# Designing a nanobody against a bacterial mannose-6-phosphate isomerase domain protein

The target, a bacterial mannose-6-phosphate isomerase type II C-terminal domain-containing protein: MVPRGPAEDVRLATARLASENRDEHIFHRKVHRSWGSYQEVDAGDRFKVKRFVVRLAGRLSPQAHEHRAEHRIVVRGTARVTRGYETFLLGENQSTYIPPRVPHRLENSGVGSLHLVEVQSGDYLGKDDIVRYDDLYGRA

The starting nanobody: QVQLQESGGGLVQAGGSLRLSCAASGNLSDFEAVGWYRQAPGKEREFVAGIVEVFTDYADSVKGRFTISRDNAKNTVYLQMNSLKPEDTAVYYCAAKHTLSYGVYWGQGTQVTVSS

In silico complex, binder last:
């Protein structure tokens, strides 16, 4: 017996969302920010899935979350990720995990758009579960 | 301060190939990212290809036909363009992004014209 792969699981979740969510356009509404935009594309009991588009030279504020973990996959472009005390690049098809309570920052390090998919996981996924930092990683 | 100069453009028949070069007057190692954009008449400038260290990125319209590469010894970025189509006709611009992210340096552009 072969387990269902991640690509198959995503396809099934997308089909279920389309059949069950009567307010799909509101649920999928794009949220604009100075660095680009994101859309929530699915949610369930313990998870949310978001698509991010980060503009050229775009940079999200350093932040941390008390109750949720984040799993991020780069689908186009190149990201610079700062996670705790580590900074590293992620290219197409690479991914990273950010534990709860770990400060982190996402930057577009390339000359094109950065596209990524994020799965949030945990017992509490409210939008208020965020601490932002002004200059945590500003120093070289 | 840093100047980027493109070369290698010209007129080519559909299905043909060209190689664009971008020579930098400064040190390309000071830039975290380099790449190519293009602008066709009446359209917005669009991303074509980029490179950050070993990572490359391509617009969907050019994947499999174009290849970006970097020669640090020659301080030059290349765009090998194969299987050219009339819709590839545009002015091609070299772009470089400084490590500090203060902006993007642009070249003057080189014309590529693909005849049907």
């Amino acid at each position: 017996m072969v387990p269902r792969g991640p690509a198959e699981d995503v396809r099934l979740a997308t089909a279920r969302l389309a059949s069950e969510n009567r307010d799909e356009h509101i649920f999928h509404r794009k949220v604009h920010r100075s660095w680009g935009s994101y859309q929530e594309v699915d949610a369930g009991d313990r998870f949310k899935v978001k698509r991010f588009v980060v503009r050229l030279a775009g940079r999200l504020s350093p932040q941390a979350h008390e109750h949720r973990a984040e799993h991020r996959i780069v689908v186009r472009g190149t990201a610079r990720v700062t996670r705790g005390y580590e900074t590293f690049l992620l290219g197409e098809n690479q991914s990273t995990y950010i534990p709860p309570r770990v400060p982190h920052r996402l930057e577009n390090s390339g000359v094109g758009s950065l596209h990524l998919v994020e799965v949030q996981s945990g017992d509490y996924l409210g939008k208020d579960d965020i601490v932002r930092y002004d200059d945590l990683y500003g120093r070289a | 301060q840093v100047q980027l100069q493109e070369s290698g453009g010209g007129l080519v028949q559909a299905g043909g190939s060209l190689r664009l070069s971008c020579a930098a007057s400064g040190n390309l190692s000071d830039f975290e990212a380099v790449g190519w954009y293009r602008q066709a008449p009446g359209k917005e400038r669009e991303f074509v290809a980029g490179i950050v260290e070993v990572f490359t990125d391509y617009a969907d319209s050019v994947k499999g036909r174009f290849t970006i590469s970097r020669d640090n010894a020659k301080n030059t970025v290349y765009l090998q363009m194969n299987s050219l189509k009339p819709e590839d006709t545009a002015v091609y611009y070299c772009a470089a992004k400084h490590t500090l992210s203060y902006g993007v340096y642009w070249g003057q552009g080189t014309q590529v014209t693909v005849s049907s």

The site combines target strand residues, including R76, R80 and L89, with loops around L56, T78 and V111. Of the nanobody's binding loops, CDR1 meets target R80 and G110, CDR2 covers T78 and L89, and CDR3 reaches L56. In its framework, Y37 and F47 rest against target V111, while D60 forms a salt bridge with target R76. All structures here are computed, and every binding outcome is inferred from them rather than measured.

Design 1. The starting nanobody is the first parent, and it receives E32Y, D57H and A59W. E32 in CDR1 forms a salt bridge with target R80. In CDR2, D57 touches target G77 near the similarly charged E92, and A59 has no steady partner. Predicted binding is greatly reduced. The variant cannot be placed reliably on the target, so its contacts are unknown, but losing the salt bridge is a plausible cause.

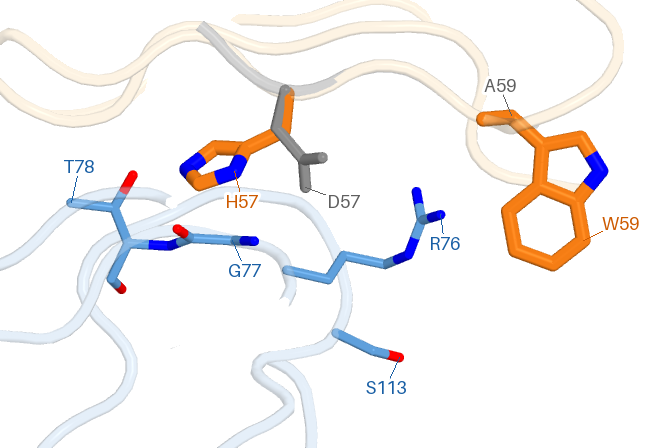
D57H and A59W near target R76, G77, T78 and S113, with old side chains gray, new ones orange and target residues blue. Only one of the repeated predictions is pictured each time, with dashes for its possible hydrogen bonds; the text follows the consensus of the predictions, so the two can differ.

Design 2. The edits are A33H, V52L, F55T and K97L. A33 touches target G110, V52 meets target T78, and F55 spans target T78, L89, G91 and Q94. K97 in CDR3 only grazes the site. The result is a large predicted loss, with no dependable binding geometry. Histidine may crowd the target loop, or threonine may cover too little surface, but the effects cannot be separated.

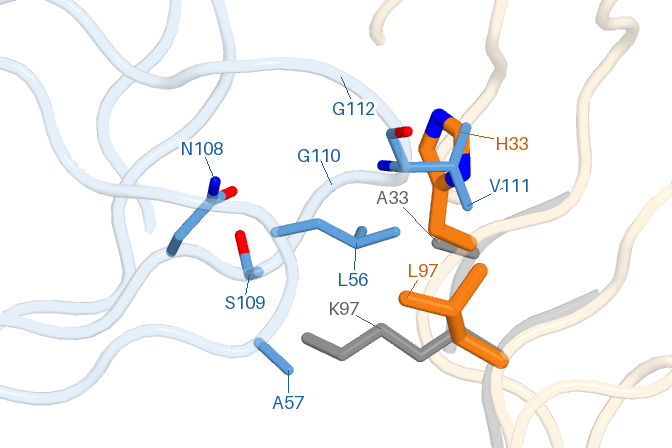
K97L and A33H beside target L56, A57 and N108 through G112.

Design 3. E32Q and V104E alter the residues that meet target R80 and L56, respectively. The pair is predicted to be very damaging, and the complex is left uncertain. Glutamine removes the charge facing an arginine, while glutamate puts a charge beside a hydrophobic leucine; either could be costly.

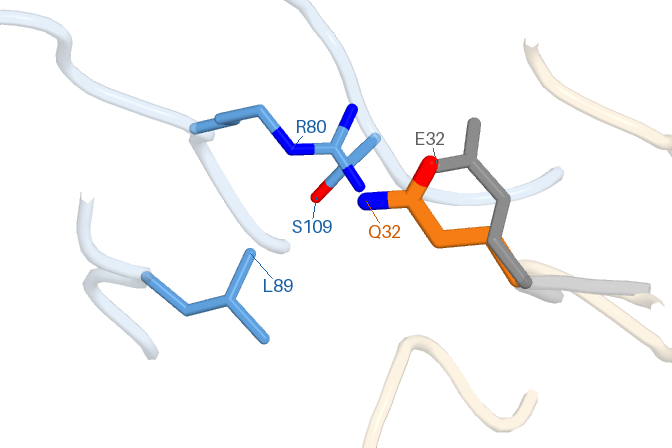
E32Q with target R80, L89 and S109.

Design 4. V52S and F55V change the CDR2 residues over target T78 and L89, and V104L enlarges the side chain against target L56. Predicted binding is sharply reduced. No trustworthy arrangement emerges, perhaps because the smaller CDR2 side chains bury less of the target.

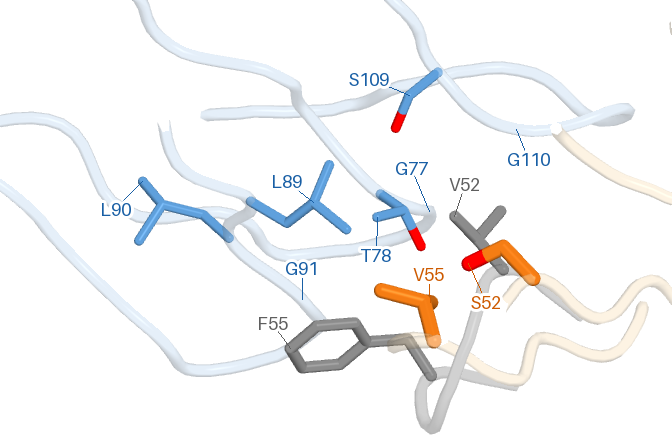
F55V and V52S near target T78, L89, G91 and S109.

Design 5. E32D shortens the partner of target R80, and Y58Q replaces a CDR2 residue without a steady contact. A large predicted loss follows, and the nanobody's placement is unclear. Aspartate keeps the charge, so reach may matter here, although Y58 could instead be needed to support the nanobody's own structure.

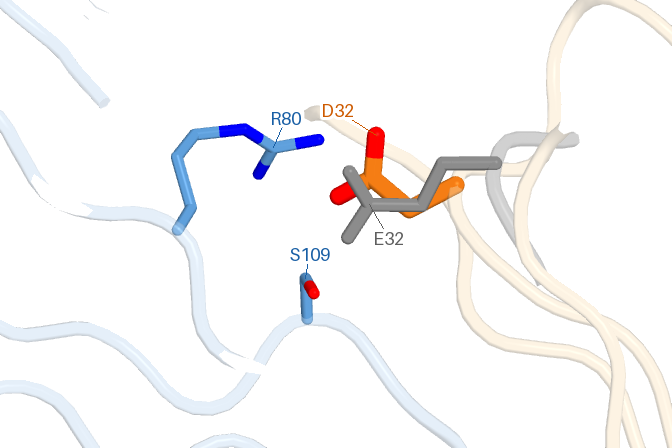
E32D beside target R80 and S109.

Design 6. This design combines E32Y, A59E, K97F and L100I. E32 pairs with target R80, K97 skims target A57 and N108 through V111, and A59 and L100 lack regular partners. These edits are predicted to be highly damaging, and no contacts can be assigned. Every replacement of E32 so far accompanies a loss, which suggests its salt bridge matters, though none is tested alone.

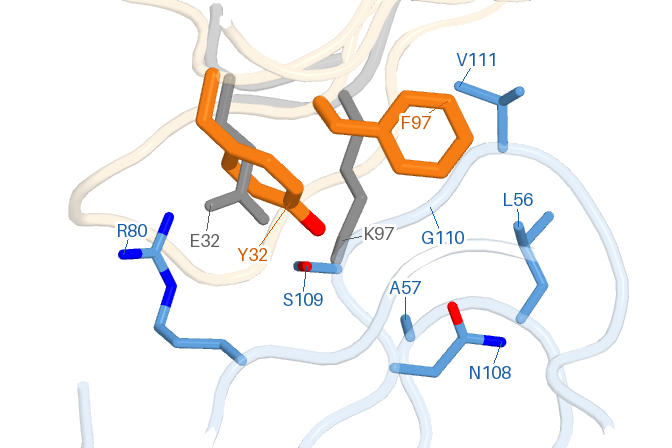
E32Y and K97F among target A57, R80 and N108 through V111.

Design 7. The parent, still the starting sequence, receives A33S, S101T, Y102R and G103K. A33 lies against target G110, while the three CDR3 residues make no lasting contact. Predicted binding is improved, and all four edits carry forward. S33 keeps the G110 contact and hydrogen-bonds to the target's S109 backbone. R102 forms a salt bridge with target E107 and a hydrogen bond to the N108 backbone, despite the nearby positive charge of target R80. Elsewhere, V52 reaches target S109 and K97 bonds to the target's G110 backbone, while Y37 loses its packing against target V111. T101 and K103 find no steady partners, so the polar bonds of S33 and R102 are the likelier contributors.

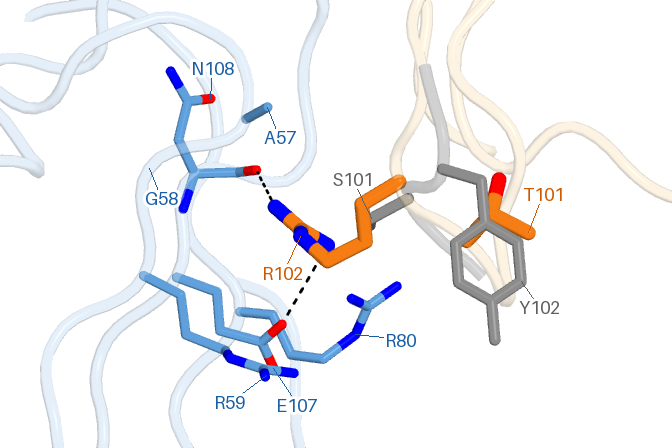
Y102R and S101T with target R59, R80, E107 and N108.

Design 8. S29L and V34L put two leucines into CDR1, where S29 has no consistent contact and V34 just brushes target V111. Predicted binding is strongly reduced, with no reliable model of the complex. The contacts do not explain this; a change in loop shape is one possibility.

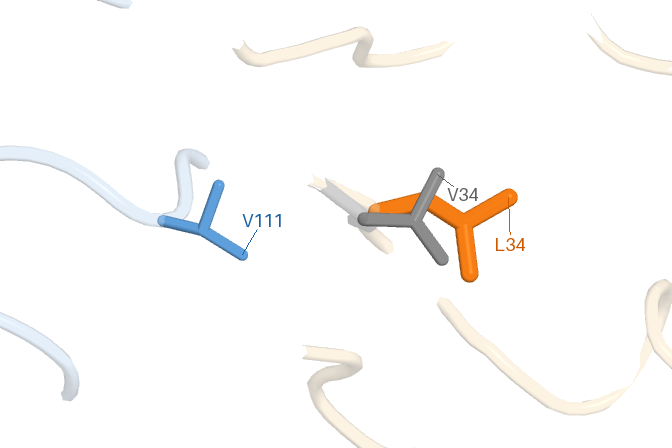
V34L beside target V111.

Design 9. The edits are S33N, G50F, E53D and F55E. S33 bonds to the target's S109 backbone, G50 lightly touches target V111, and E53 and F55 both lie against target L89. The predicted loss is large, and the orientation is unresolved. Phenylalanine may not fit in place of glycine, and glutamate at 55 probably suits the leucine surface poorly.

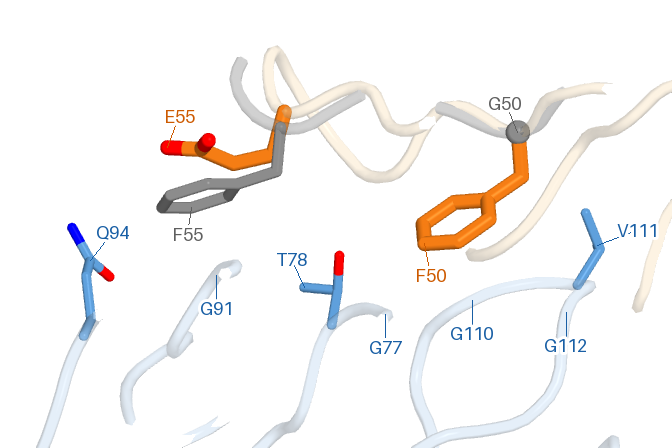
F55E and G50F near target T78, G91, Q94 and V111.

Design 10. G50L, F55N, A59V and A95F come together. G50 and A95 graze target V111, F55 covers the patch around target T78 and L89, and A59 has no steady contact. The combination is predicted to be severely damaging and gives no credible placement. Crowding around target V111 and a smaller, polar residue at 55 are both reasonable suspects.

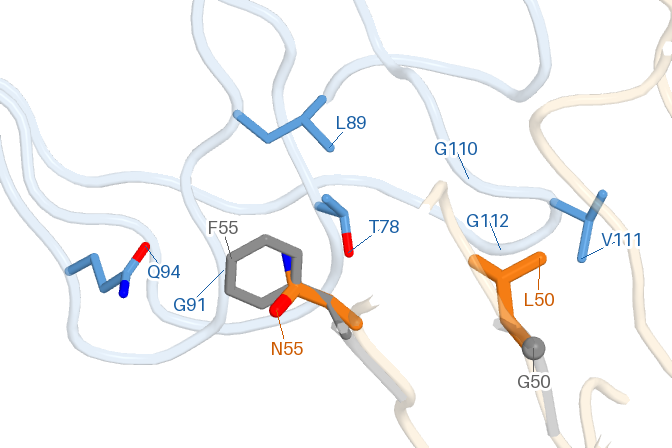
F55N and G50L with target T78, L89, Q94 and V111.

Design 11. V34L, T99S, L100V and R102Y are applied. V34 brushes target V111, T99 and L100 lack stable partners, and R102 bonds to target E107 and N108. Predicted binding is essentially unchanged, so the parent stays. Y102 lies against target R59 and E107, Y37 regains its packing with target V111, and W106 meets target L56. This packing may offset arginine's lost bonds. L34 still only grazes the target, and its tolerance here shifts suspicion in design 8 toward S29L, without proving the case.

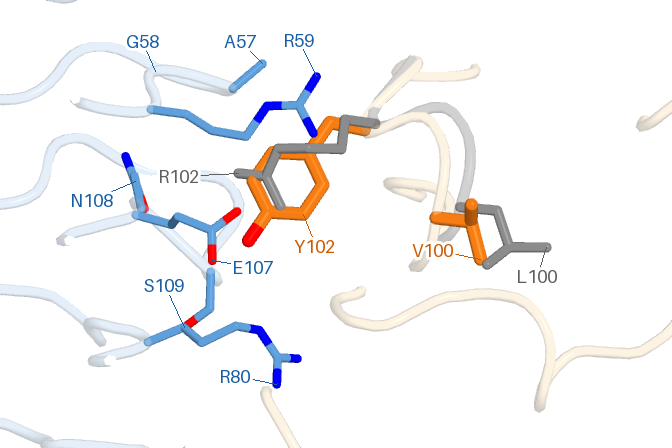
R102Y and L100V near target R59, R80, E107 and N108.

Design 12. D57R reverses a charge near target G77 and E92, and R102N replaces the partner of target E107 and N108. Predicted binding is greatly reduced, leaving the new contacts unknown. Asparagine offers neither arginine's charge nor tyrosine's broad surface. R57 might also be repelled by target R76, despite the apparent appeal of target E92.

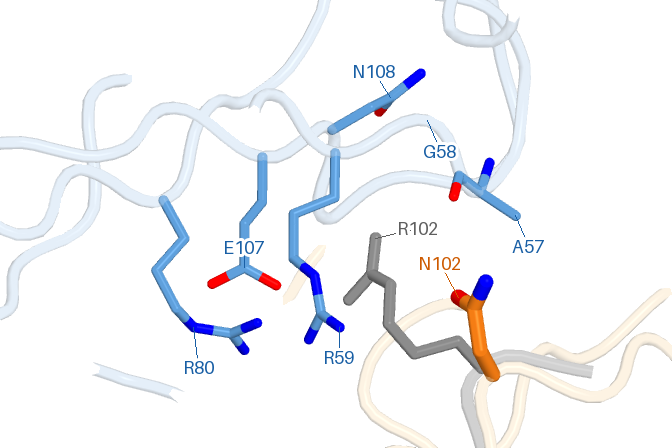
R102N with target A57, R59, E107 and N108.

Design 13. The edits are F55I and K97L. F55 touches target T78, L89, G91 and Q94, while K97 rests on target S109 and bonds to the N108 and G110 backbones. The pair is predicted to be advantageous, and this design becomes the parent. I55 keeps only target T78 and L89, and L97 trades the hydrogen bonds for contact with target A57. Y37 again packs against target V111, and D57 and R102 gain bonds to the target backbone at G77 and A57, respectively. Leucine is easier to bury than charged lysine, which may let the interface settle. Its presence here also suggests that K97L does not by itself explain design 2.

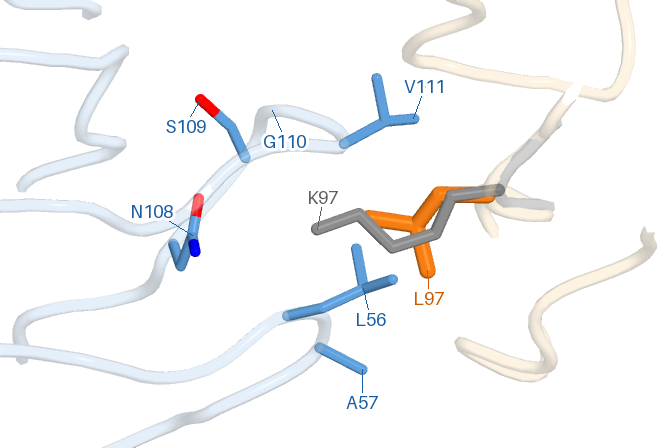
K97L between target L56, A57 and N108 through V111.

Design 14. V34F and L100S accompany the reversion I55F. V34 and L100 only skim target V111 and A140, respectively, and I55 touches target T78 and L89. There is a predicted gain, and all three edits enter the parent. F55 recovers target G91 and Q94, the S100 backbone bonds to target R59, and F34 remains a marginal contact. D57 leaves its bond to target G77 and the repulsion of target E92 for a salt bridge with target R76. The Y58 backbone also bonds to that arginine, and T99 meets target R80, though V52 loses a contact with target L89. Broader aromatic coverage and better charge pairing may both contribute.

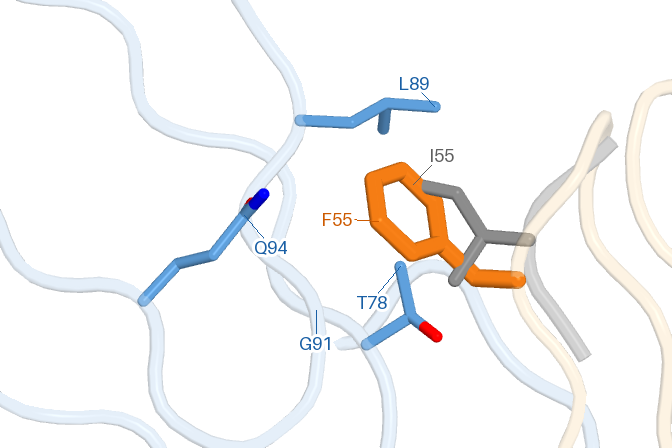
I55F with target T78, L89, G91 and Q94.

Design 15. T99R and K103R add arginines to CDR3, where T99 touches target R80 and K103 has no steady partner. The edits are predicted to be tolerated, with no clear gain, and the parent is kept. R99 sits near the like charge of target R80, and the links from D57 and Y58 to target R76 and from S100 to target R59 disappear. A hydrogen bond from E32 to target S109 and contact between V52 and target L89 may compensate.

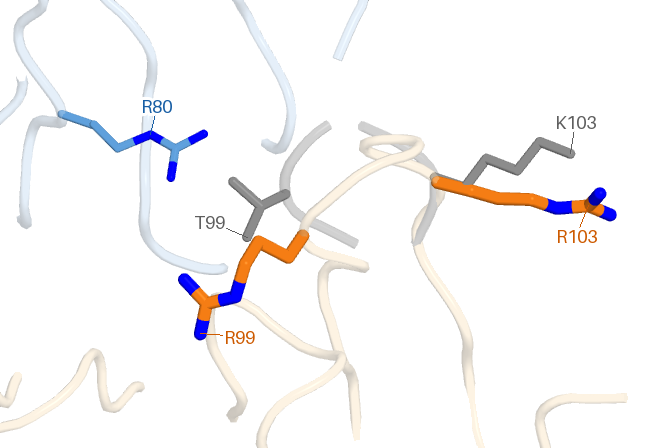
T99R and K103R with target R80.

The best overall is design 14, whose predicted binding is greatly improved over the start. It carries A33S, V34F, K97L, L100S, S101T, Y102R and G103K.

Its sequence: QVQLQESGGGLVQAGGSLRLSCAASGNLSDFESFGWYRQAPGKEREFVAGIVEVFTDYADSVKGRFTISRDNAKNTVYLQMNSLKPEDTAVYYCAALHTSTRKVYWGQGTQVTVSS

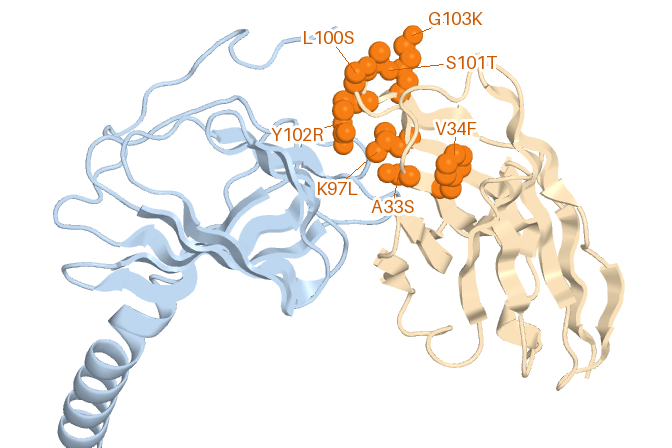
The whole final complex, with the target pale blue, the nanobody pale orange and side chains that differ from the start as orange spheres.

The predictions favor a binder that pairs with the target's charges: E32 with target R80, D57 and D60 with target R76, and R102 with target E107, although tyrosine at 102 appears tolerable. They also favor hydrophobic cover, with V52 and F55 over the target's T78 and L89 patch, Y37 and F47 at target V111, L97 at target A57, and V104 and W106 at target L56. Position 55 seems to need a substantial nonpolar side chain such as phenylalanine or isoleucine, and position 33 a small one, with serine able to bond to the target backbone.

The predictions argue against replacing E32, making 55 small or polar, adding bulk at 33 or 50, and placing a positive charge at 57 or a negative one at 104. Because every design combines edits, each of these preferences remains an inference.